The target is a peptide chain release factor domain-containing protein from Chlamydiota.

Target sequence, possibly a single domain: MGALPEKRREPQMEEFLNHFEELQNDMLNIEQILNEREKSGSSFDTIAKELESLKEDAEDRLLDMQQLFNQNPTLFPKHTEKLLFQCNSLLQNLHPDYLSQKRWSFQARLLSDFRKNLS

Starting nanobody, numbered sequentially rather than by an antibody scheme: QVQLQESGGGLVQPGGSLTLSCAASGYTDDLDLMGWFRQAPGKENEGVAAIYIVLDIDTYADSVKGRFTISRDNAKDTVYLRMNSLKPEDTAIYYCASEQIDYPTNLITPYWGQGTQVTVSS

In silico complex, binder last:
């Protein structure tokens, strides 16, 4: 009898986690760009295309994660759908008048902490 | 509209403790994030700790983990920041902040308090 494997993720959870990891990367990149803009004093126009590209990737990830959630909601921890909605709401507020780079550090930390529940 | 009022700041010696509170009033439905930011002289504003109310998740800056605890009274619209093992580098104006989400439109409205001074000095 071989060694028992560690707890296995369902394939849907594994695909969800792949999208989640990329969303985390997008949020960290957004935070980094905003921090560098504040340090340099650059106008928002210099970073707008890069931010829009990250926003679009993150929105695509959130859409895919929502579809995976909908296929089997009980597979996921409590509040998974609310987290997806909260992330989308923050992305819709990616605007120079409402954005604080310090706010995005909380978002990156939130995602890291929530990931611990996705096993 | 939401109003935030901080209290509990003051002068303490290194190693001391303080508890900050932030009371929210007005139309407080749909508040999601409540938390604390701080700004020291000559430094950028920094996120310290926050509660995501709907998610029931707390988050902390690395510099305060293990020393600070954020909490919320579920019966009140009040959050607390218990600060232990205070260091001179914790000296700052501490601001309460919150975000209100209008779910039909996904608009986020931020609110800020006036700030409370914390000074850690011998």
């Amino acid at each position: 009898m071989g060694a028992l494997p560690e707890k296995r993720r369902e394939p849907q959870m594994e695909e969800f986690l792949n999208h989640f990891e990329e969303l985390q990367n997008d949020m960290l990149n957004i935070e980094q760009i905003l921090n560098e803009r504040e340090k340099s004093g650059s106008s928002f126009d210099t970073i707008a295309k890069e931010l829009e590209s990250l926003k679009e990737d993150a929105e695509d990830r959130l859409l895919d994660m929502q579809q995976l959630f909908n296929q089997n909601p009980t597979l996921f921890p409590k509040h998974t759908e609310k987290l997806l909605f909260q992330c989308n709401s923050l992305l819709q507020n990616l605007h120079p008048d409402y954005l604080s780079q310090k706010r995005w550090s909380f978002q990156a930390r939130l995602l890291s902490d929530f990931r611990k529940n996705l096993s | 509209q939401v109003q935030l009022q901080e209290s509990g700041g003051g002068l303490v010696q290194p190693g001391g403790s303080l508890t900050l509170s932030c009371a929210a009033s007005g139309y407080t439905d749909d508040l999601d994030l409540m938390g604390w930011f701080r700004q020291a002289p000559g430094k950028e504003n920094e996120g310290v700790a926050a509660i995501y109310i709907v998610l029931d998740i707390d988050t902390y800056a690395d510099s305060v983990k293990g020393r600070f605890t954020i909490s919320r009274d579920n019966a009140k619209d009040t959050v607390y920041l218990r600060m232990n093992s205070l260091k001179p580098e914790d000296t700052a104006i501490y601001y309460c902040a919150s975000e209100q989400i209008d779910y039909p439109t996904n608009l986020i409205t931020p609110y800020w308090g006036q700030g409370t001074q914390v000074t850690v000095s011998s």

Every structure and outcome here comes from comparing computed models, and none is measured.

Trial 1. For the L33Y+Y52R+I57E variant, predicted affinity declines sharply. In the starting binder, Leu33 rests on target Arg103, Tyr52 hydrogen-bonds to Arg103 and the backbone of target Phe106, and Ile57 covers target Leu110 and Phe114. The variant cannot be placed reliably, perhaps because new charges suit this largely nonpolar patch poorly. The starting design remains the baseline.

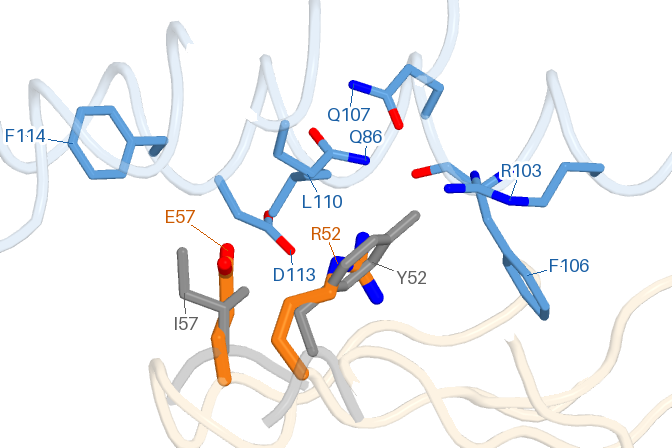
Y52R and I57E are overlaid on the baseline pose, with old side chains gray, new ones orange, and target residues including Arg103, Phe106, Leu110 and Phe114 blue. Dashes in these pictures mark polar contacts in a single prediction; the text goes by what most predictions agree on, which may be fewer bonds.

Trial 2. With Y52F+I57V+I108L, the modelled association with the target seems to deteriorate greatly. These conservative replacements remove a hydroxyl, shorten binder Ile57 and move the branch of Ile108, which lies against target Ser89, Leu90 and Asn93. No dependable pose emerges to show which change matters.

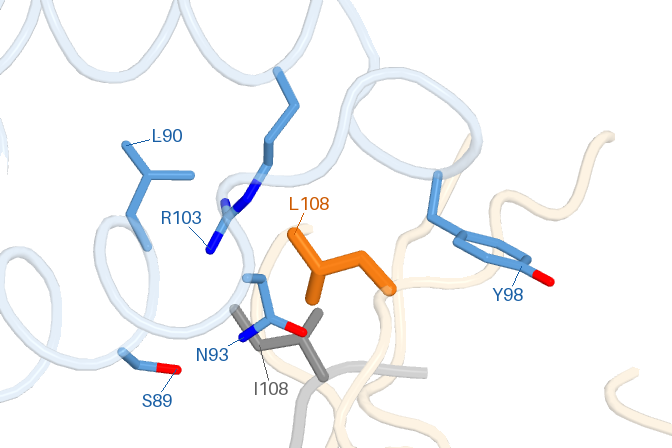
I108L is shown beside target Ser89, Leu90 and Asn93.

Trial 3. Mutant Y52Q+I108K has greatly diminished predicted binding. The binder gives up an aromatic ring beside target Leu110 and brings a charge to the position facing target Leu90. Either could spoil nonpolar packing, though the variant's placement is too uncertain to tell.

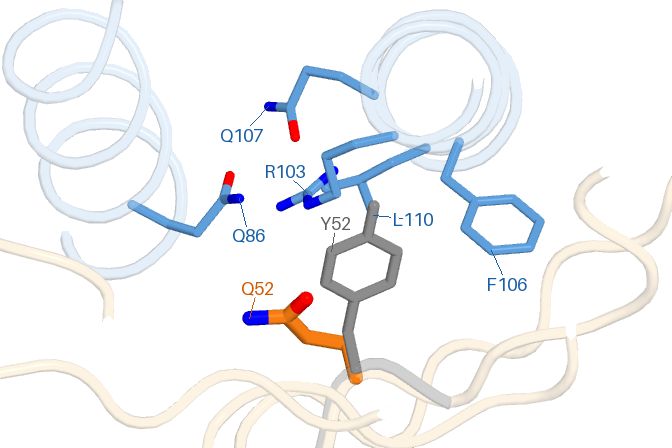
Y52Q is overlaid on the baseline pose near target Arg103, Phe106 and Leu110.

Trial 4. For the V54D+I57L+Q100R variant, predicted affinity improves. Where binder Val54 only leans on target Lys82, Asp54 adds a salt bridge to it and a backbone hydrogen bond with target His79. Leu57 keeps the contacts of isoleucine, and position 100 has no lasting partner before or after. Elsewhere, binder Tyr103 reaches Lys82 and Asn106 reaches target Gln92, while Ile108 loses its backbone hydrogen bond with target Asn93. The added contacts plausibly help, but no replacement is isolated. All three enter the baseline.

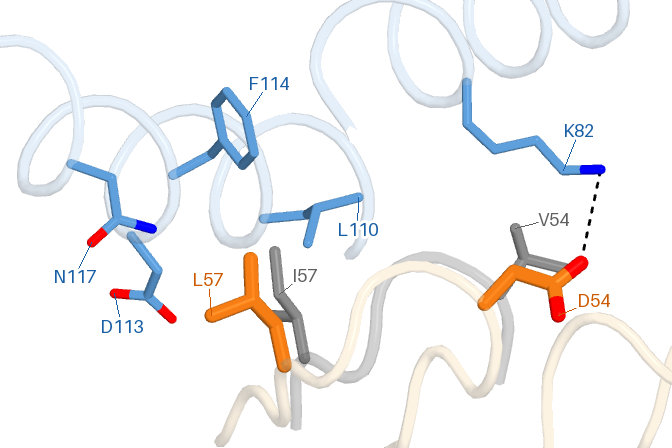
I57L and V54D are shown with target Lys82, Leu110 and Phe114.

Trial 5. With A50L+L55F+Y103T, the computed association seems to weaken severely. Binder Leu50 still meets target Phe106, and Phe55 extends to target His79 and Gln86. However, Thr103 only grazes target Phe85, whereas tyrosine spans Lys82, Phe85 and Gln86, and binder Phe37 parts from Phe106. The lost aromatic packing may outweigh the gains.

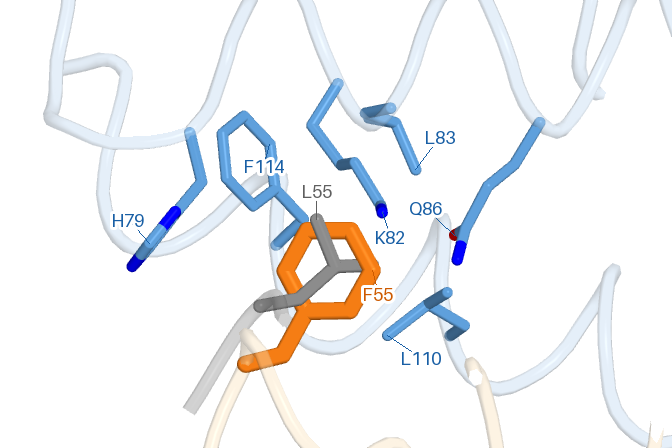
L55F is shown among target His79, Lys82, Leu83, Gln86 and Leu110.

Trial 6. Mutant L33A+L57I+L107R shows enhanced predicted binding. Binder Ala33 gives up a faint contact with target Arg103, position 57 returns to isoleucine on the same target Leu110 and Phe114, and neither residue at 107 engages the target steadily. The contacts do not explain the gain. This variant becomes the baseline.

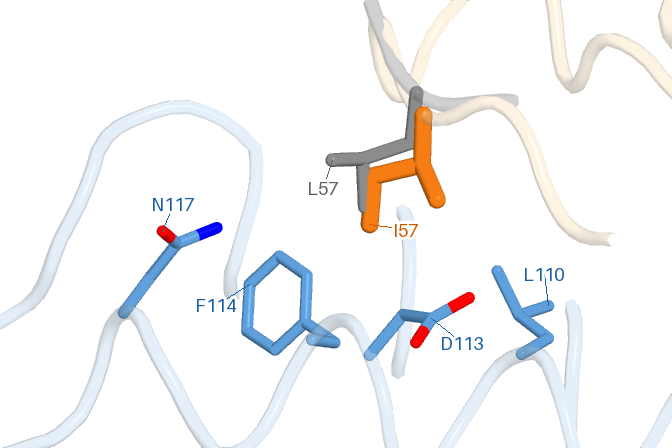
L57I is shown against target Leu110 and Phe114.

Trial 7. For the T59I+Y103G variant, expected affinity drops steeply. In the baseline, binder Thr59 touches target Phe106 and hydrogen-bonds to Asp113, while Tyr103 lies on target Lys82 and Phe85. Isoleucine lacks the hydroxyl and glycine lacks a side chain altogether, which may be why no trustworthy pose is found.

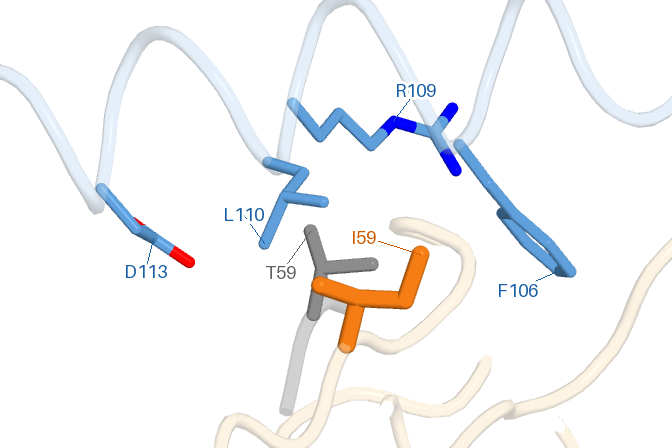
T59I is shown with target Phe106, Arg109, Leu110 and Asp113.

Trial 8. With A50V+E99A, the modelled association seems to deteriorate badly. Binder Ala50 sits against target Phe106, where a branched side chain may not fit, and alanine at 99 cannot keep the glutamate's salt bridge to target Arg103. The resulting complex is too uncertain to separate these explanations.

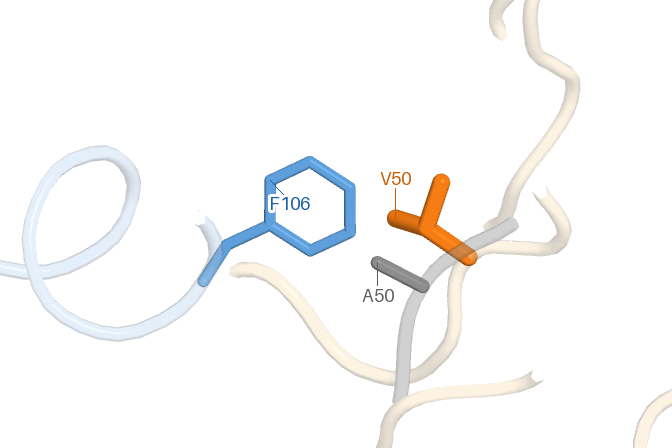
A50V is shown next to target Phe106.

Trial 9. Mutant I57Y+D58N+T59I has much weaker predicted binding. Binder Tyr57 retains target Leu110 and Phe114, reaches Asp113 and hydrogen-bonds to Asn117, while position 58 stays marginal. Ile59 trades its hydrogen bond to Asp113 for broader packing. Meanwhile, binder Asp54 and Ile108 lose packing on target Lys82 and Ser89, respectively, suggesting that local gains can disturb the fit elsewhere.

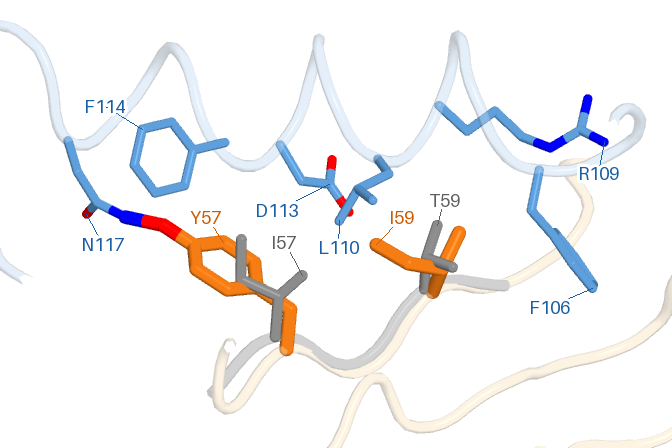
T59I and I57Y are shown with target Leu110, Asp113, Phe114 and Asn117.

Trial 10. For the Y52W+I57L+T59S variant, computed affinity falls far below the baseline. Binder Trp52 adds target Phe106 to its Leu110 contact, but Leu57 slips off Leu110 and Ser59 lacks the hydrogen bond to target Asp113. Since Leu57 is accepted in trial 4, the bulkier ring, the serine or the combination is the likelier cause.

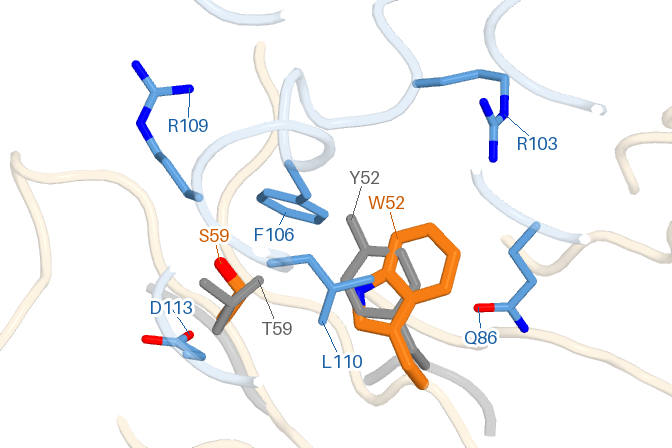
T59S and Y52W are shown near target Phe106, Leu110 and Asp113.

Trial 11. With Y52F+D54I+D58E, the predicted association seems to worsen greatly. Binder position 52 keeps a ring, isoleucine at 54 cannot form the salt bridge with target Lys82, and glutamate at 58 lengthens an acid that already brushes target Asp113. Charge repulsion or a poor fit at 54 is conceivable, but there is no reliable pose to check.

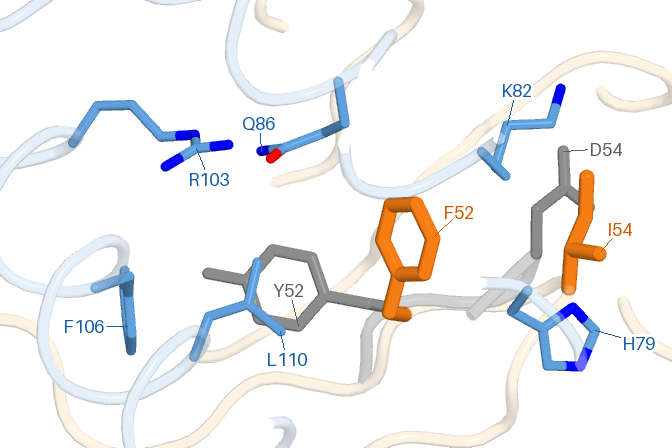
D54I and Y52F are overlaid on the baseline pose near target His79, Lys82, Phe106 and Leu110.

Trial 12. Mutant D54E+E99M shows sharply diminished modelled binding. Binder Asp54 and Glu99 pair with target Lys82 and Arg103, respectively, whereas the variant has no well-defined placement. As in trial 8, losing the charge at 99 is a reasonable suspect, although the longer acid at 54 could contribute.

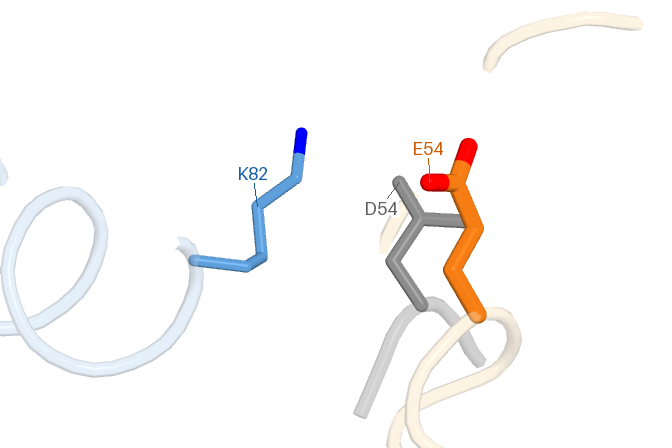
D54E is overlaid on the baseline pose beside target Lys82.

Trial 13. For the M34S+Y52D+L55F variant, predicted affinity declines heavily. An acid replaces the binder's ring on target Leu110, and phenylalanine enlarges Leu55, which nestles among target Lys82, Leu83 and Leu110. Binder Met34 has no stable target contact but may support the nanobody's fold. The new contacts cannot be established.

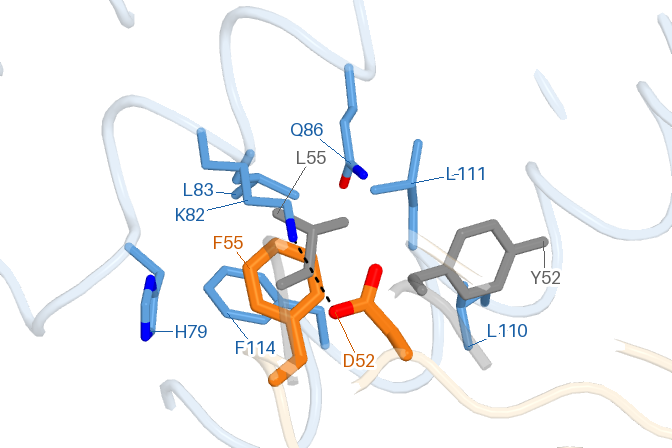
L55F and Y52D are shown with target Lys82, Leu83 and Leu110.

Trial 14. With D30S+L31I+L55F, the computed association seems to deteriorate. Binder positions 30 and 31 make no steady contact in either form. Phe55 keeps the leucine's partners and adds target His79, Gln86 and Phe114, while binder Thr59 gains target Arg109 but loses its hydrogen bond to Asp113. The larger ring may nudge its loop out of place, so touching more residues need not mean fitting better.

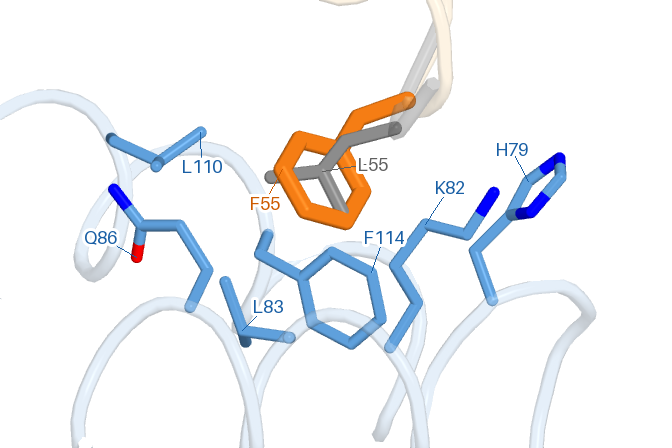
L55F is shown amid target His79, Leu83, Gln86 and Phe114.

Trial 15. Mutant A50K+T59I+Y103K has far poorer predicted binding. The binder shifts, with Lys50 meeting target Trp104 instead of Phe106, and Ile59 leaving Phe106 and Asp113 for target Gln107, Arg109 and Leu110. Binder Lys103 puts a positive charge near target Lys82, which loses its salt bridge with binder Asp54. Crowding and repulsion probably both play a part.

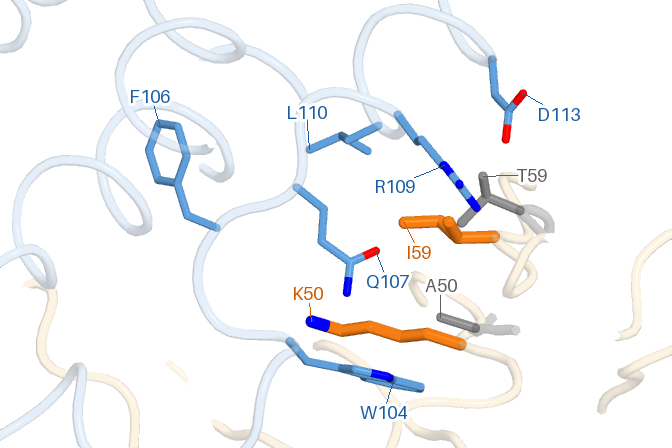
T59I and A50K are shown with target Trp104, Phe106, Gln107 and Arg109.

Trial 16. For the Y52F+D54S variant, predicted affinity improves. The baseline's Tyr52 touches only target Leu110, without its original hydrogen bonds, whereas Phe52 also lies against target Arg103 and Phe106. Ser54 gives up the salt bridge but keeps the packing on target Lys82 and the backbone hydrogen bond with His79. Binder Tyr60 loses a backbone hydrogen bond with target Arg109. Better seating of the ring may outweigh these losses, and the setbacks with Y52F in trials 2 and 11 likely reflect its companions or context. Both replacements join the baseline.

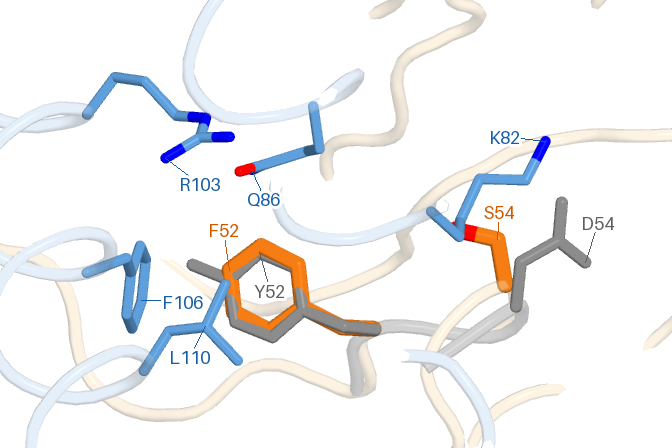
Y52F and D54S are shown with target Lys82, Arg103, Phe106 and Leu110.

Trial 17. With D58E+T59S+Y103W, the modelled association seems to weaken drastically. The replacements lengthen the acid near target Asp113, trim binder Thr59 where it now meets target Arg109 and Leu110, and enlarge the ring lying on target Lys82, Phe85 and Gln86. With no credible pose, the cause stays unresolved.

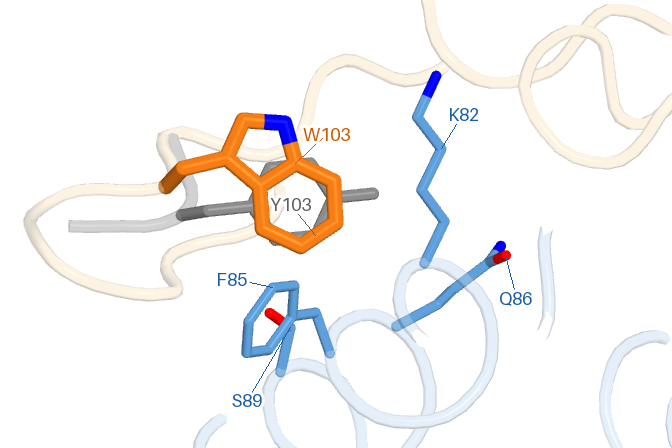
Y103W is shown beside target Lys82, Phe85, Gln86 and Ser89.

Trial 18. Mutant L55M+Y103R has greatly diminished predicted binding. A more flexible chain replaces binder Leu55 against target Leu83 and Leu110, and a positive charge replaces Tyr103 beside target Lys82. Repulsion would echo trial 15, although this variant's position on the target is uncertain.

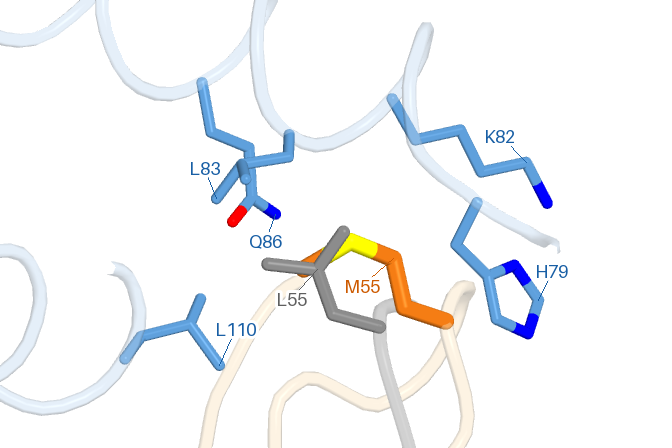
L55M is shown among target Lys82, Leu83 and Leu110.

The best design is that of trial 16, which carries L33A+Y52F+V54S+Q100R+L107R relative to the start. It is predicted to bind far better than the starting nanobody, through a confidently modelled interface.

Final sequence: QVQLQESGGGLVQPGGSLTLSCAASGYTDDLDAMGWFRQAPGKENEGVAAIFISLDIDTYADSVKGRFTISRDNAKDTVYLRMNSLKPEDTAIYYCASERIDYPTNRITPYWGQGTQVTVSS

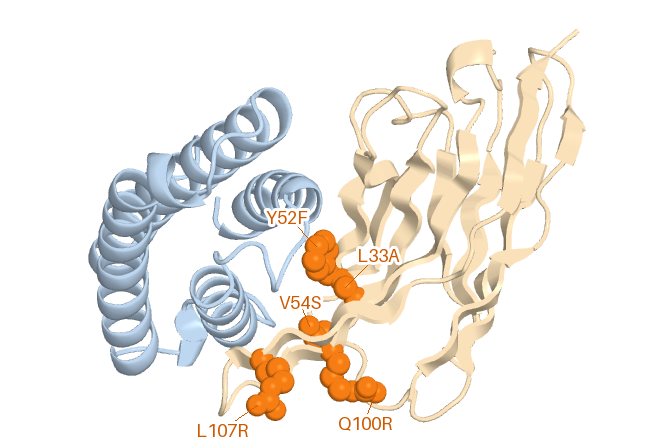
The whole final complex is shown with the target pale blue, the binder pale orange and the side chains that differ from the start as orange spheres.

For this target, the predictions favor closely fitted nonpolar side chains over its Phe106, Leu110, Phe114 and Leu83. The binder supplies framework Phe37 and, in CDR2, a small Ala50, a phenyl ring at 52, and aliphatic Leu55 and Ile57, with Thr59 alongside. Position 54 does best with a short polar residue beside target His79 and Lys82, and it need not be charged.

In CDR3, they favor keeping Tyr103 on target Lys82, Phe85 and Gln86, polar Asn106 hydrogen-bonded to target Ser89 and Asn93, and Ile108 against target Leu90. Binder Glu99 and framework Glu44 provide acidic partners for target Arg103 and Lys102, respectively. Arginine is accepted at binder positions 100 and 107, which make no steady contact.

The predictions disfavor binders with extra bulk at 50 or 55, charge at 52, 57 or 108, loss of the acid at 99, or the tested replacements of Asp58, Thr59 and Tyr103. Because every trial combines replacements, these preferences are inferred from patterns across variants.